# Questions at the Edge of a Bacterial Strand

How does a small protein hold on to a surface that is partly greasy and partly bare backbone? The target is a DUF3467 domain-containing protein from bacteria. The site combines strands, whose backbone can pair with a partner strand, with oily side chains and loops rich in proline and polar groups. A binder must cover the oily parts without stranding polar ones. Structures and binding outcomes here are all model predictions, not experimental findings.

Target sequence: MQSNSQNQQIQIKTSDEKLKGEYSNIANIFHTKEEFVIDFMNVFPPTGTLNSRVIVSPGHFKRMVTAMQENLKKYEDQFGNLEAAAAPEHKSIGFEAKA

Starting binder, an 87-residue minibinder: DEEEEEIERIWEEFTRIMTELAAYIASRGDPRAKRRLARLIDDFLEELDKLDDDAPWVKQMKEFAKALRQMLSSDGNIVFDPYVKRQ

Predicted starting complex, target first:
Amino acid sequence: MQSNSQNQQIQIKTSDEKLKGEYSNIANIFHTKEEFVIDFMNVFPPTGTLNSRVIVSPGHFKRMVTAMQENLKKYEDQFGNLEAAAAPEHKSIGFEAKA
Amino acid sequence: DEEEEEIERIWEEFTRIMTELAAYIASRGDPRAKRRLARLIDDFLEELDKLDDDAPWVKQMKEFAKALRQMLSSDGNIVFDPYVKRQ
């Protein structure tokens, strides 16, 4: 006998604003025993914005890492390997002034 | 004028902070680099406290510096892309 649980629907509510997304050039990842926290920031001199704080379980975080690695591999298979960025040199770090 | 010179000095200090942030990340969390960065941020916040709190750019800069200091204290891993594209 099929249960009614198979008829449940999950609604994802969103907005046009959220679907546009936000650019991030700084992230910080840390954890407690119970949770991982990912902070996404966008630094655009002279200001910075904390765009979002995402909190996930440790198990979910582990699966996210695997999924990220798999998607990066797909990207590189399609568009060529990325080099891990070298640490920026002091003189090469810049937030370019508006052109 | 005096305000323009002050803004330029603050901007230079901000640039030094971002440079040290990059060095800290490159060092993979070296405690000495962390202490240098923390001190630079703390000094920067003290300098901002001397400025007019009602100026919008001062408030924004303070909020950014506090957030960065918080990130540094979290013992987390910071990821930073130093090349920001602008329109």

On the target, Ile26, Ile29, Phe30, Met41 and Val43 lie in strands, while Pro45, Pro46, Ile93 and Phe95 lie in loops. The starting binder is the first lead, and the model finds no settled position for it, so its contacts are unknown.

## 1. Thr19Asp + Val84Phe + Arg86Lys

Problem: Thr19 sits in the binder's first helix, Val84 and Arg86 in its last loop. Can Thr19Asp + Val84Phe + Arg86Lys be regarded as beneficial for engagement of the target?

Solution: No, the edits are predicted to be inconsequential, and the starting binder remains the current lead. In the mutant, Asp19 grazes target His90, and Phe84 lightly meets Asn25, Val43, Phe44 and Pro45. Lys86, which keeps arginine's positive charge, holds no steady contact. Such light touches may be too little to matter.

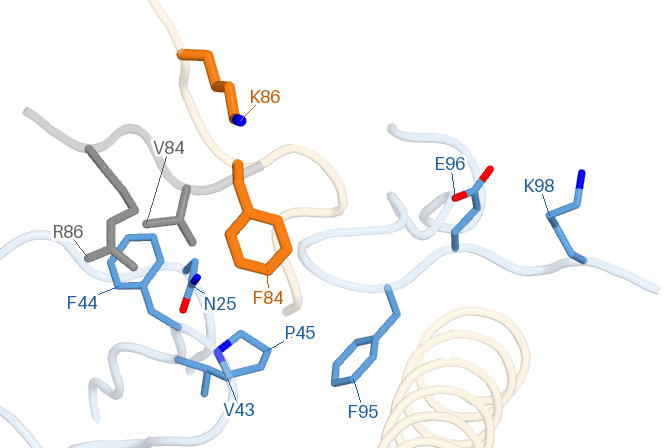
Val84Phe and Arg86Lys, with old side chains gray, new ones orange and target residues, including Asn25, Val43 and Pro45, blue. Only one of the repeated predictions is pictured each time, with dashes for its possible hydrogen bonds; the text follows the consensus of the predictions, so the two can differ.

## 2. Trp11His + Ile78Asn + Pro82Tyr

Problem: Trp11 is in the first helix, Ile78 in the binder's strand and Pro82 in the loop after it. Does Trp11His + Ile78Asn + Pro82Tyr improve complementarity at the interface with the target?

Solution: No, binding is predicted to worsen, and the lead stays. Neither lead nor mutant has a settled position, so no contact can be blamed. Two edits replace oily side chains with more polar ones, which may cost greasy surface, but the three cannot be separated.

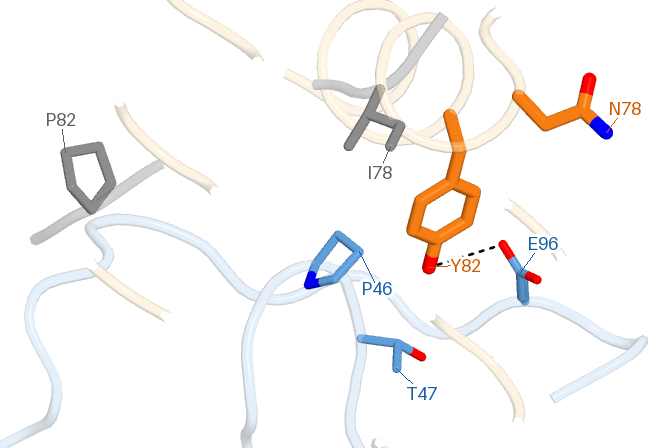
Pro82Tyr and Ile78Asn near target Pro46, Thr47 and Glu96, with the old binder laid onto the new pose.

## 3. Asp81His + Lys85Tyr

Problem: Both residues lie in the last loop, and both edits remove a charged side chain. What does Asp81His + Lys85Tyr do to the strength of the complex?

Solution: It weakens it, by prediction, and the lead is unchanged. Again no position is settled before or after, so the contacts offer no explanation, and the fault could lie with either edit or with the pair.

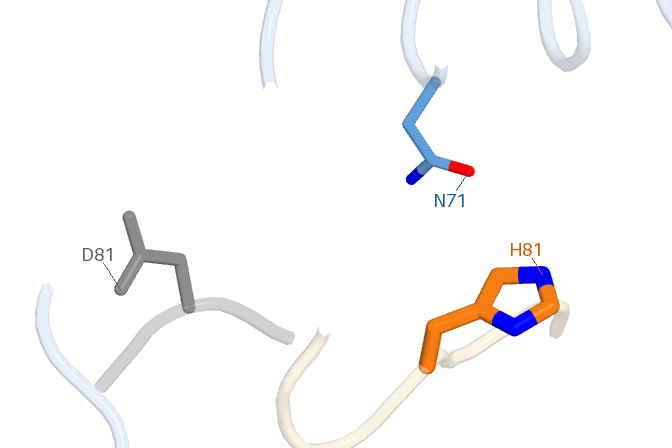
Asp81His near target Asn71, with the old binder laid onto the new pose.

## 4. Thr19Glu + Ala22Met + Gly76Glu

Problem: Thr19 and Ala22 are in the first helix; Gly76 is in the loop leading into the strand. Does Thr19Glu + Ala22Met + Gly76Glu leave the binder binding the target better or worse than the current lead?

Solution: Worse, the model predicts, so the lead stands. All three new side chains are larger, and two add negative charge. Crowding is a possible cause, but without a settled position it cannot be checked.

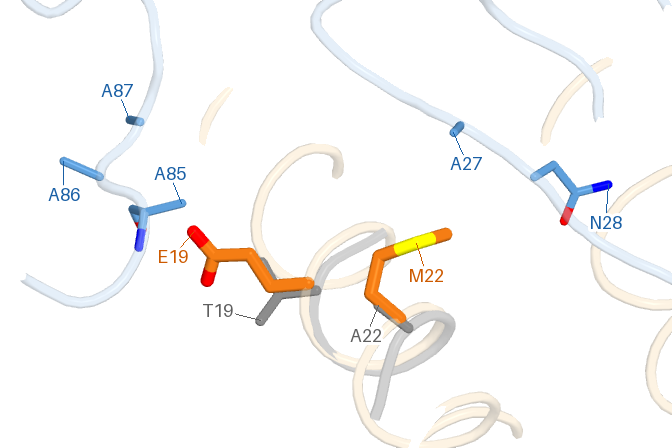
Ala22Met and Thr19Glu near target Ala27, Asn28 and Ala85 to Ala87, with the old binder laid onto the new pose.

## 5. Phe14Met + Gly76Leu

Problem: Phe14, an aromatic residue in the first helix, becomes flexible methionine, while Gly76 gains an oily side chain. Pick the right word for the Phe14Met + Gly76Leu mutant's binding: stronger or weaker?

Solution: Weaker, by prediction, and the lead is kept. The loss of an aromatic ring and the added bulk at Gly76 are both possible causes. No settled contacts exist to decide between them.

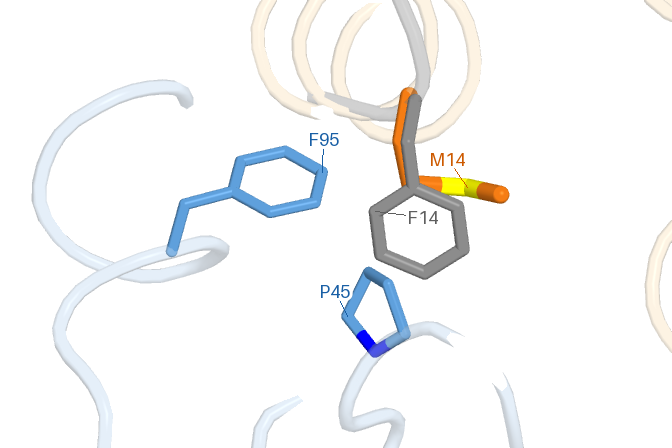
Phe14Met near target Pro45 and Phe95, with the old binder laid onto the new pose.

## 6. Ser73Asn

Problem: Ser73 lies near the end of the third helix, and the edit swaps one small polar side chain for a larger one. Can Ser73Asn be regarded as beneficial for engagement of the target?

Solution: Yes, it is predicted to be beneficial, and this mutant becomes the current lead. The model now gives the binder a settled position, yet Asn73 itself keeps no steady contact with the target. Any benefit is therefore probably indirect, and the contacts do not show how it arises.

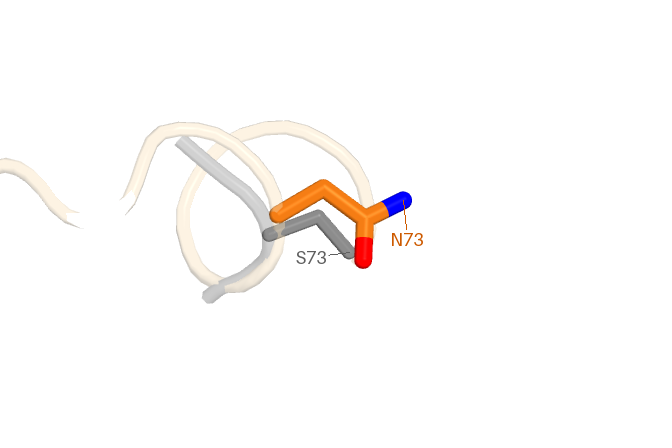
Ser73Asn, with no target residue close enough to be drawn.

## 7. Gly76Phe + Pro82Tyr

Problem: Two loop residues, one on each side of the binder's strand, both become large aromatics. Does Gly76Phe + Pro82Tyr improve complementarity at the interface with the target?

Solution: No, binding is predicted to worsen by a large margin, and the Ser73Asn lead stays. In that lead, Gly76 passes close to target Asn28, Ile29 and Phe30, and Pro82 rests against Ile93. The mutant has no settled position. Bulky rings may not fit where the loops run so near the target, though the two edits are not separated.

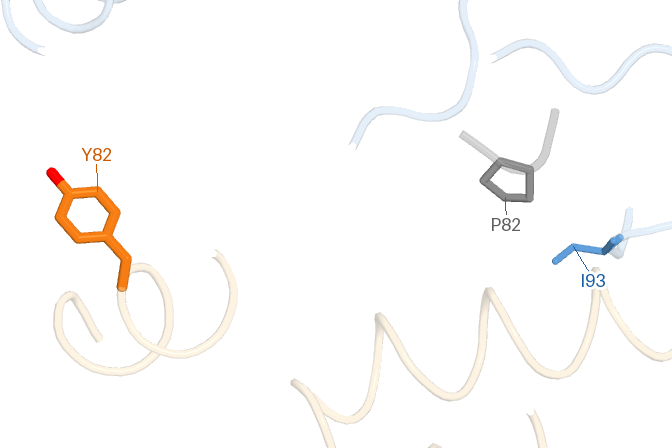
Pro82Tyr near target Ile93, with the mutant laid onto the earlier design's pose.

## 8. Thr19Leu + Asp81His + Arg86Tyr

Problem: One helix residue and two loop residues change, and all three lose their original polar or charged group. What does Thr19Leu + Asp81His + Arg86Tyr do to the strength of the complex?

Solution: It is predicted to weaken it, so the lead holds. There, Thr19 lightly meets target Ile93, and Asp81 lies against Asn25 while pairing with it backbone to backbone. Arg86 has no steady contact. The mutant's position is unsettled; disturbing the Asp81 region may be part of the cause, but no single edit can be blamed.

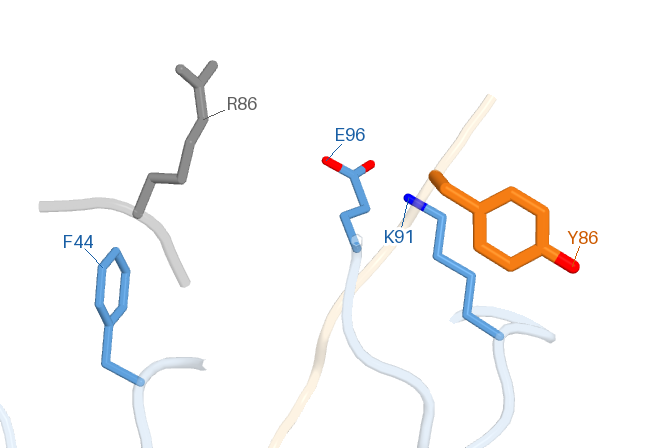
Arg86Tyr near target Phe44, Lys91 and Glu96, with the mutant laid onto the earlier design's pose.

## 9. Met71Ala

Problem: Met71, on the third helix, is cut back to a small side chain. Does Met71Ala leave the binder binding the target better or worse than the current lead?

Solution: Neither; predicted binding looks about equal, and the lead is retained. Met71 covers target Asn28 and Met41, while Ala71 reaches only Asn28. Elsewhere, Trp11 loses Pro45 and Ser74 loses a hydrogen bond to Asn28, but Phe14 gains Gly48, Ala67 gains Leu50 and Gln70 gains a hydrogen bond to Arg53. The gains may offset the losses.

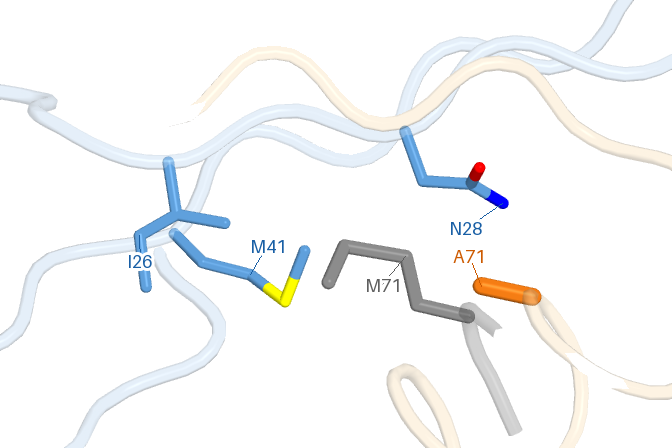
Met71Ala near target Ile26, Asn28 and Met41.

## 10. Asn77Thr

Problem: Asn77 opens the binder's strand, and threonine is also polar but branched. Pick the right word for the Asn77Thr mutant's binding: stronger or weaker?

Solution: Weaker, the model predicts, and the lead does not change. The backbone pairing with target Ile29 survives the edit, so that is not what is lost. Val84, however, no longer rests against Phe95, and this missing oily contact may contribute.

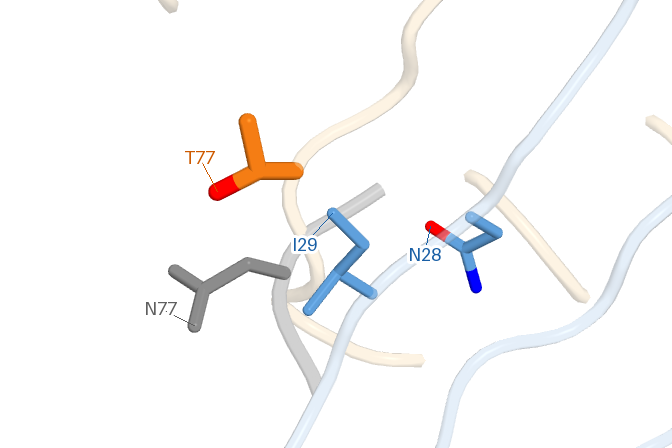
Asn77Thr near target Asn28 and Ile29.

## 11. Leu68Arg

Problem: Leu68 is an oily residue on the third helix, and the edit puts a long, positively charged side chain there. Can Leu68Arg be regarded as beneficial for engagement of the target?

Solution: No, it is predicted to be strongly detrimental, and the lead stays. Leu68 makes only slight contact with target Met41, but the mutant loses its settled position altogether. A likely reason is that a charge is poorly tolerated in such oily surroundings.

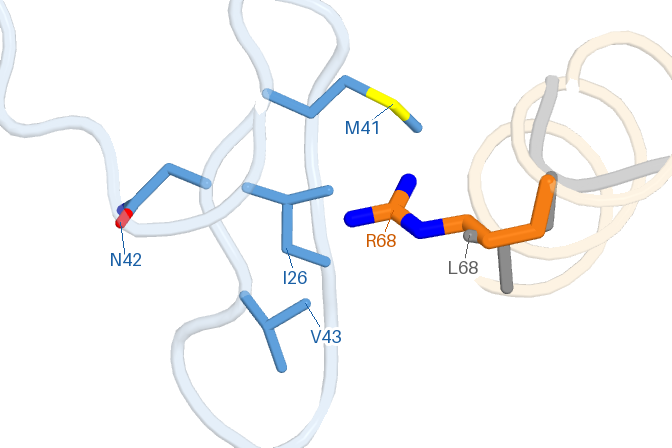
Leu68Arg near target Ile26, Met41, Asn42 and Val43, with the mutant laid onto the earlier design's pose.

## 12. Gln60Ala

Problem: Gln60, on the third helix, loses its polar end. Does Gln60Ala improve complementarity at the interface with the target?

Solution: No, binding is predicted to worsen, and the lead remains. Gln60 brushes target Thr47 and Gly48; Ala60 sits more firmly on Thr47, and Met61 gains Pro46. Against this, Ala22 loses its contact with Ile93. Since the local contact is not lost, the contacts only weakly explain the result.

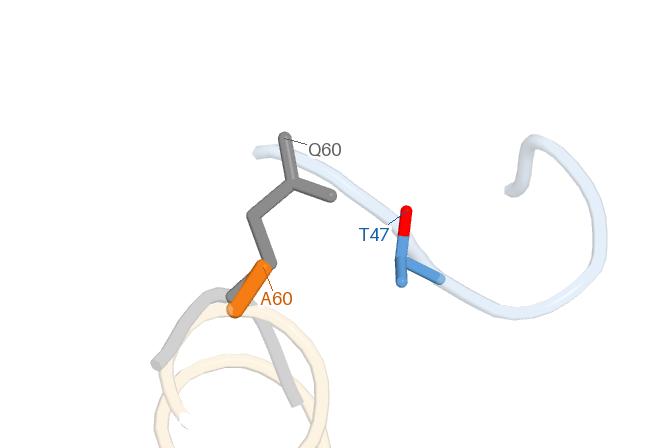
Gln60Ala near target Thr47.

## 13. Gln87Val

Problem: Gln87 is the binder's final residue, and the edit makes it oily. What does Gln87Val do to the strength of the complex?

Solution: It weakens it, by prediction, so the lead is kept. Neither Gln87 nor Val87 holds a steady contact. Phe14 gains target Pro45 and Met61 gains Pro46, while Phe64 loses Thr49. This balance does not account for the decline.

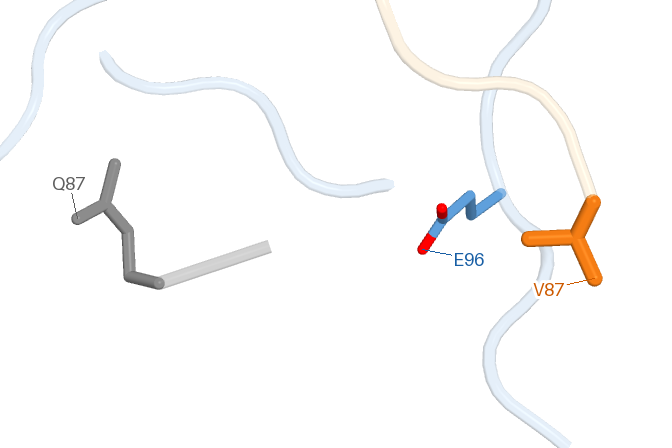
Gln87Val near target Glu96, with the old binder laid onto the new pose.

## 14. Phe14Met + Phe64Tyr + Phe80Ile

Problem: Three phenylalanines change at once, in the first helix, the third helix and the strand. Does Phe14Met + Phe64Tyr + Phe80Ile leave the binder binding the target better or worse than the current lead?

Solution: Worse, by prediction, and the lead is unchanged. In it, Phe14 covers target Val43, Phe64 spans Met41, Val43, Gly48 and Thr49, and Phe80 covers Ile26 and Ile93. The mutant has no settled position. Tyrosine's hydroxyl may sit badly in the mostly oily patch around residue 64, but the other two edits could equally be at fault.

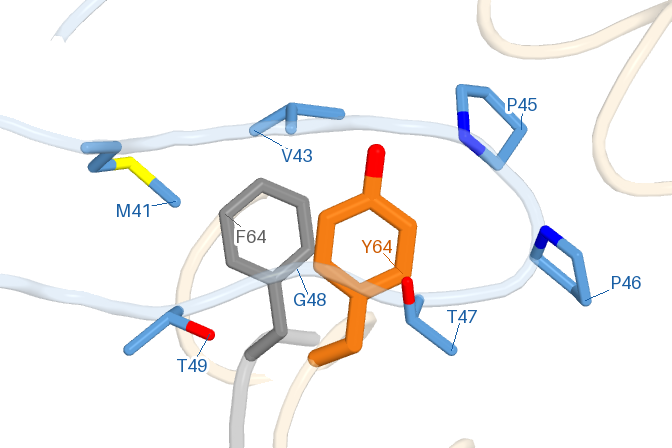
Phe64Tyr near target Met41, Val43, Pro45, Pro46, Thr47, Gly48 and Thr49.

## 15. Val58Ile + Phe64Leu + Val84Phe

Problem: Three oily residues are exchanged for other oily ones, two on the third helix and one in the last loop. Pick the right word for the Val58Ile + Phe64Leu + Val84Phe mutant's binding: stronger or weaker?

Solution: Stronger, the model predicts, and this mutant becomes the current lead. The binder shifts on the target. Leu64 keeps Val43 and now covers Pro45 and Pro46, Phe14 moves from Val43 to Pro45, and Gln60 gains Pro46 and Thr47. Phe84 only grazes Asn25, Ser92 and Gly94, and Val84's contact with Phe95 is gone, as are Met18's with Val43 and Phe95. Ile58 has no steady contact. The better cover over the prolines may help, but the credit belongs to the set.

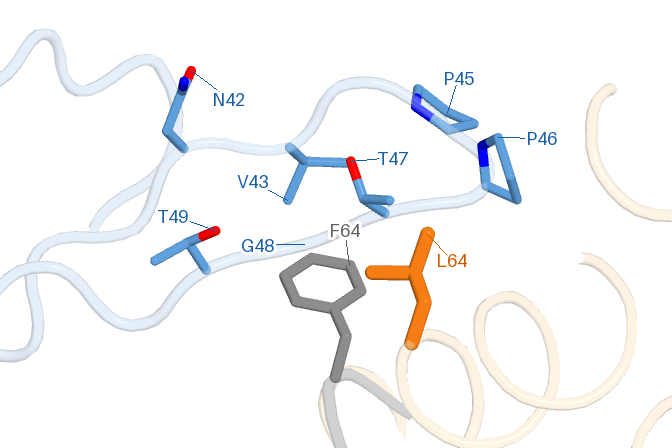
Phe64Leu near target Val43, Pro45, Pro46 and Thr47.

## 16. Phe80Leu

Problem: Phe80, in the strand, gives up its ring but stays oily. Can Phe80Leu be regarded as beneficial for engagement of the target?

Solution: Yes, it is predicted to be beneficial, and the mutant takes over as the current lead. Leu80 keeps the contact with target Ile26, and Phe84 now reaches Ile26 as well. The smaller side chain may leave room for that second contact.

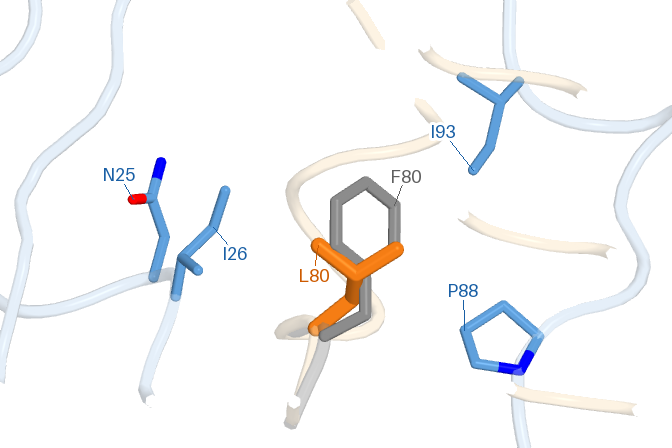
Phe80Leu near target Asn25, Ile26, Pro88 and Ile93.

## 17. Ile25Ala + Gly76Ala + Phe84Tyr

Problem: A helix residue shrinks, a loop glycine gains a methyl group, and a loop phenylalanine gains a hydroxyl. Does Ile25Ala + Gly76Ala + Phe84Tyr improve complementarity at the interface with the target?

Solution: No, binding is predicted to become far worse, and the lead stays. Phe84 covers target Asn25, Ile26, Val43 and Phe95, but Tyr84 keeps only Asn25. Ala76 rests on Phe30, and residue 25 has no steady contact either way. The binder shifts, Met71 loses Ile26, and Ser74 loses both Phe30 and its hydrogen bond to Asn28. The added hydroxyl may suit the oily neighbors poorly, though the edits are not separated.

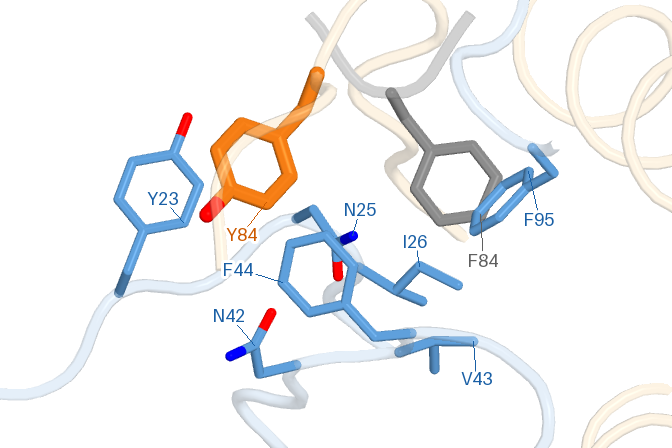
Phe84Tyr near target Asn25, Ile26, Val43 and Phe95.

## 18. Ser74Asn + Lys85Tyr

Problem: Ser74 follows the third helix and Lys85 lies in the last loop. What does Ser74Asn + Lys85Tyr do to the strength of the complex?

Solution: It is predicted to strengthen it, and this mutant becomes the current lead. Yet Asn74 keeps only the contact with target Phe30, without serine's hydrogen bond to Asn28, and Tyr85 brushes His90 where Lys85 covers Ser92 and Ile93. These contacts do not explain the gain, and the two edits share it.

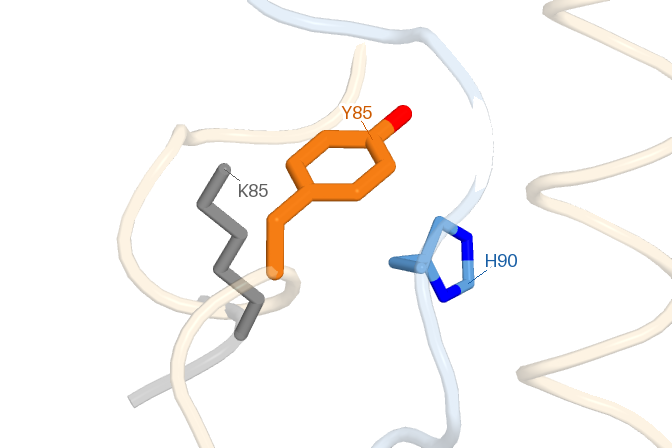
Lys85Tyr near target His90, with the old binder laid onto the new pose.

## 19. Ala67Leu + Met71Ala

Problem: On the third helix, one side chain grows and another shrinks. Does Ala67Leu + Met71Ala leave the binder binding the target better or worse than the current lead?

Solution: Far worse, by prediction, and the lead stands. Leu67 covers target Met41 and Leu50, where Ala67 only grazes Met41, while Ala71 keeps Asn28 but loses Ile26. The binder shifts: Phe14 trades Pro45 for Val43, and Gln60 and Leu64 lose Pro46 and Pro45 respectively. New hydrogen bonds, from Gln70 to Arg53 and from the backbone of Asn77 to Asn28, do not make up for this. The larger Leu67 may push the helix out of place, but the pair is not separated.

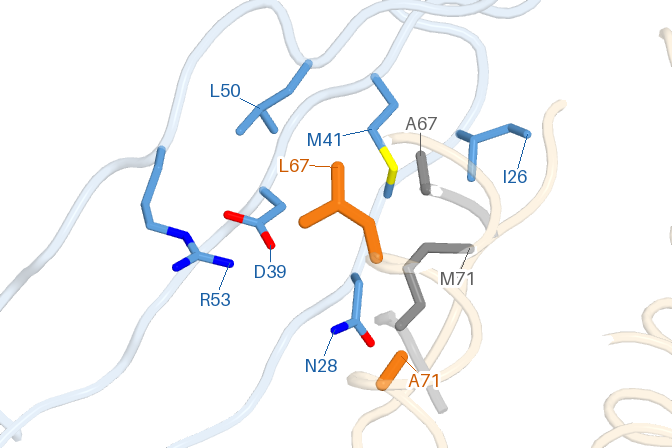
Met71Ala and Ala67Leu near target Ile26, Asn28, Met41, Leu50 and Arg53.

## The design that remains

The best design overall is the Ser74Asn + Lys85Tyr mutant, which also carries Ser73Asn, Val58Ile, Phe64Leu, Val84Phe and Phe80Leu. It is predicted to bind far better than the starting binder, with a confidently modelled interface.

Final binder sequence: DEEEEEIERIWEEFTRIMTELAAYIASRGDPRAKRRLARLIDDFLEELDKLDDDAPWIKQMKELAKALRQMLNNDGNIVLDPYFYRQ

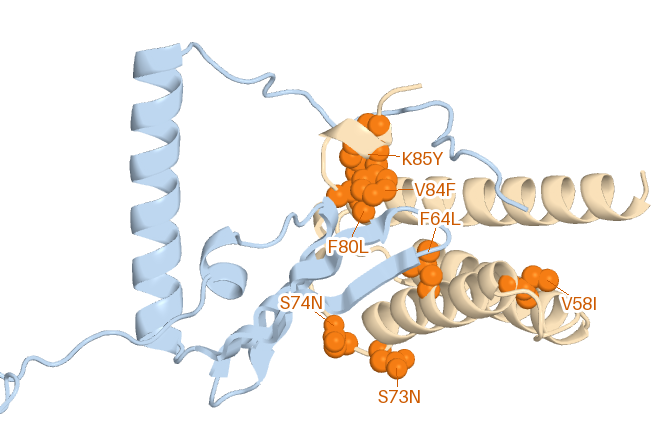
The whole final complex, with the target pale blue, the binder pale orange and the side chains that differ from the start shown as orange spheres.

## What this target wants from a binder

The predictions favor oily side chains over the target's proline and phenylalanine loops. Trp11, Phe14, Met61 and Leu64 cover Pro45, Pro46 or both, and Trp11, Phe14, Met18 and Phe84 meet Phe95. At position 64, leucine appears in a successful set and tyrosine in a failed one. Phe14Met fails twice, always in company, so keeping the phenylalanine is the cautious choice.

Along the target strand, the binder's backbone does the pairing: Asn77 with Ile29, Val79 with Ala27, and Asp81 with Asn25. Asn77 is best kept, since threonine alone weakens predicted binding even with its pairing intact. Asp81, which also hydrogen-bonds to Tyr23, is worth preserving, though histidine there is tried only alongside other edits. Leucine suits position 80, where it covers Ile26. Phenylalanine at 84 looks useful beside it, although its first trial, in other company, changes nothing.

What should be avoided? Most clearly, a positive charge at position 68, which is ruinous in the model. Every replacement of Gly76, whether small, large or charged, appears in a losing set, so glycine is the safe choice. Pro82Tyr also loses twice, never alone. Gln60 and Gln87 are better left as they are, for reasons the contacts do not settle. Thr19, which hydrogen-bonds to the backbone of Ile93, gains nothing from any replacement tried.

Some lessons stay open. Met71Ala is harmless alone in an earlier lead but part of a severe loss beside Ala67Leu. Lys85Tyr loses with Asp81His and wins with Ser74Asn. Ser73Asn helps without touching the target, a reminder that a predicted gain need not come from a new contact.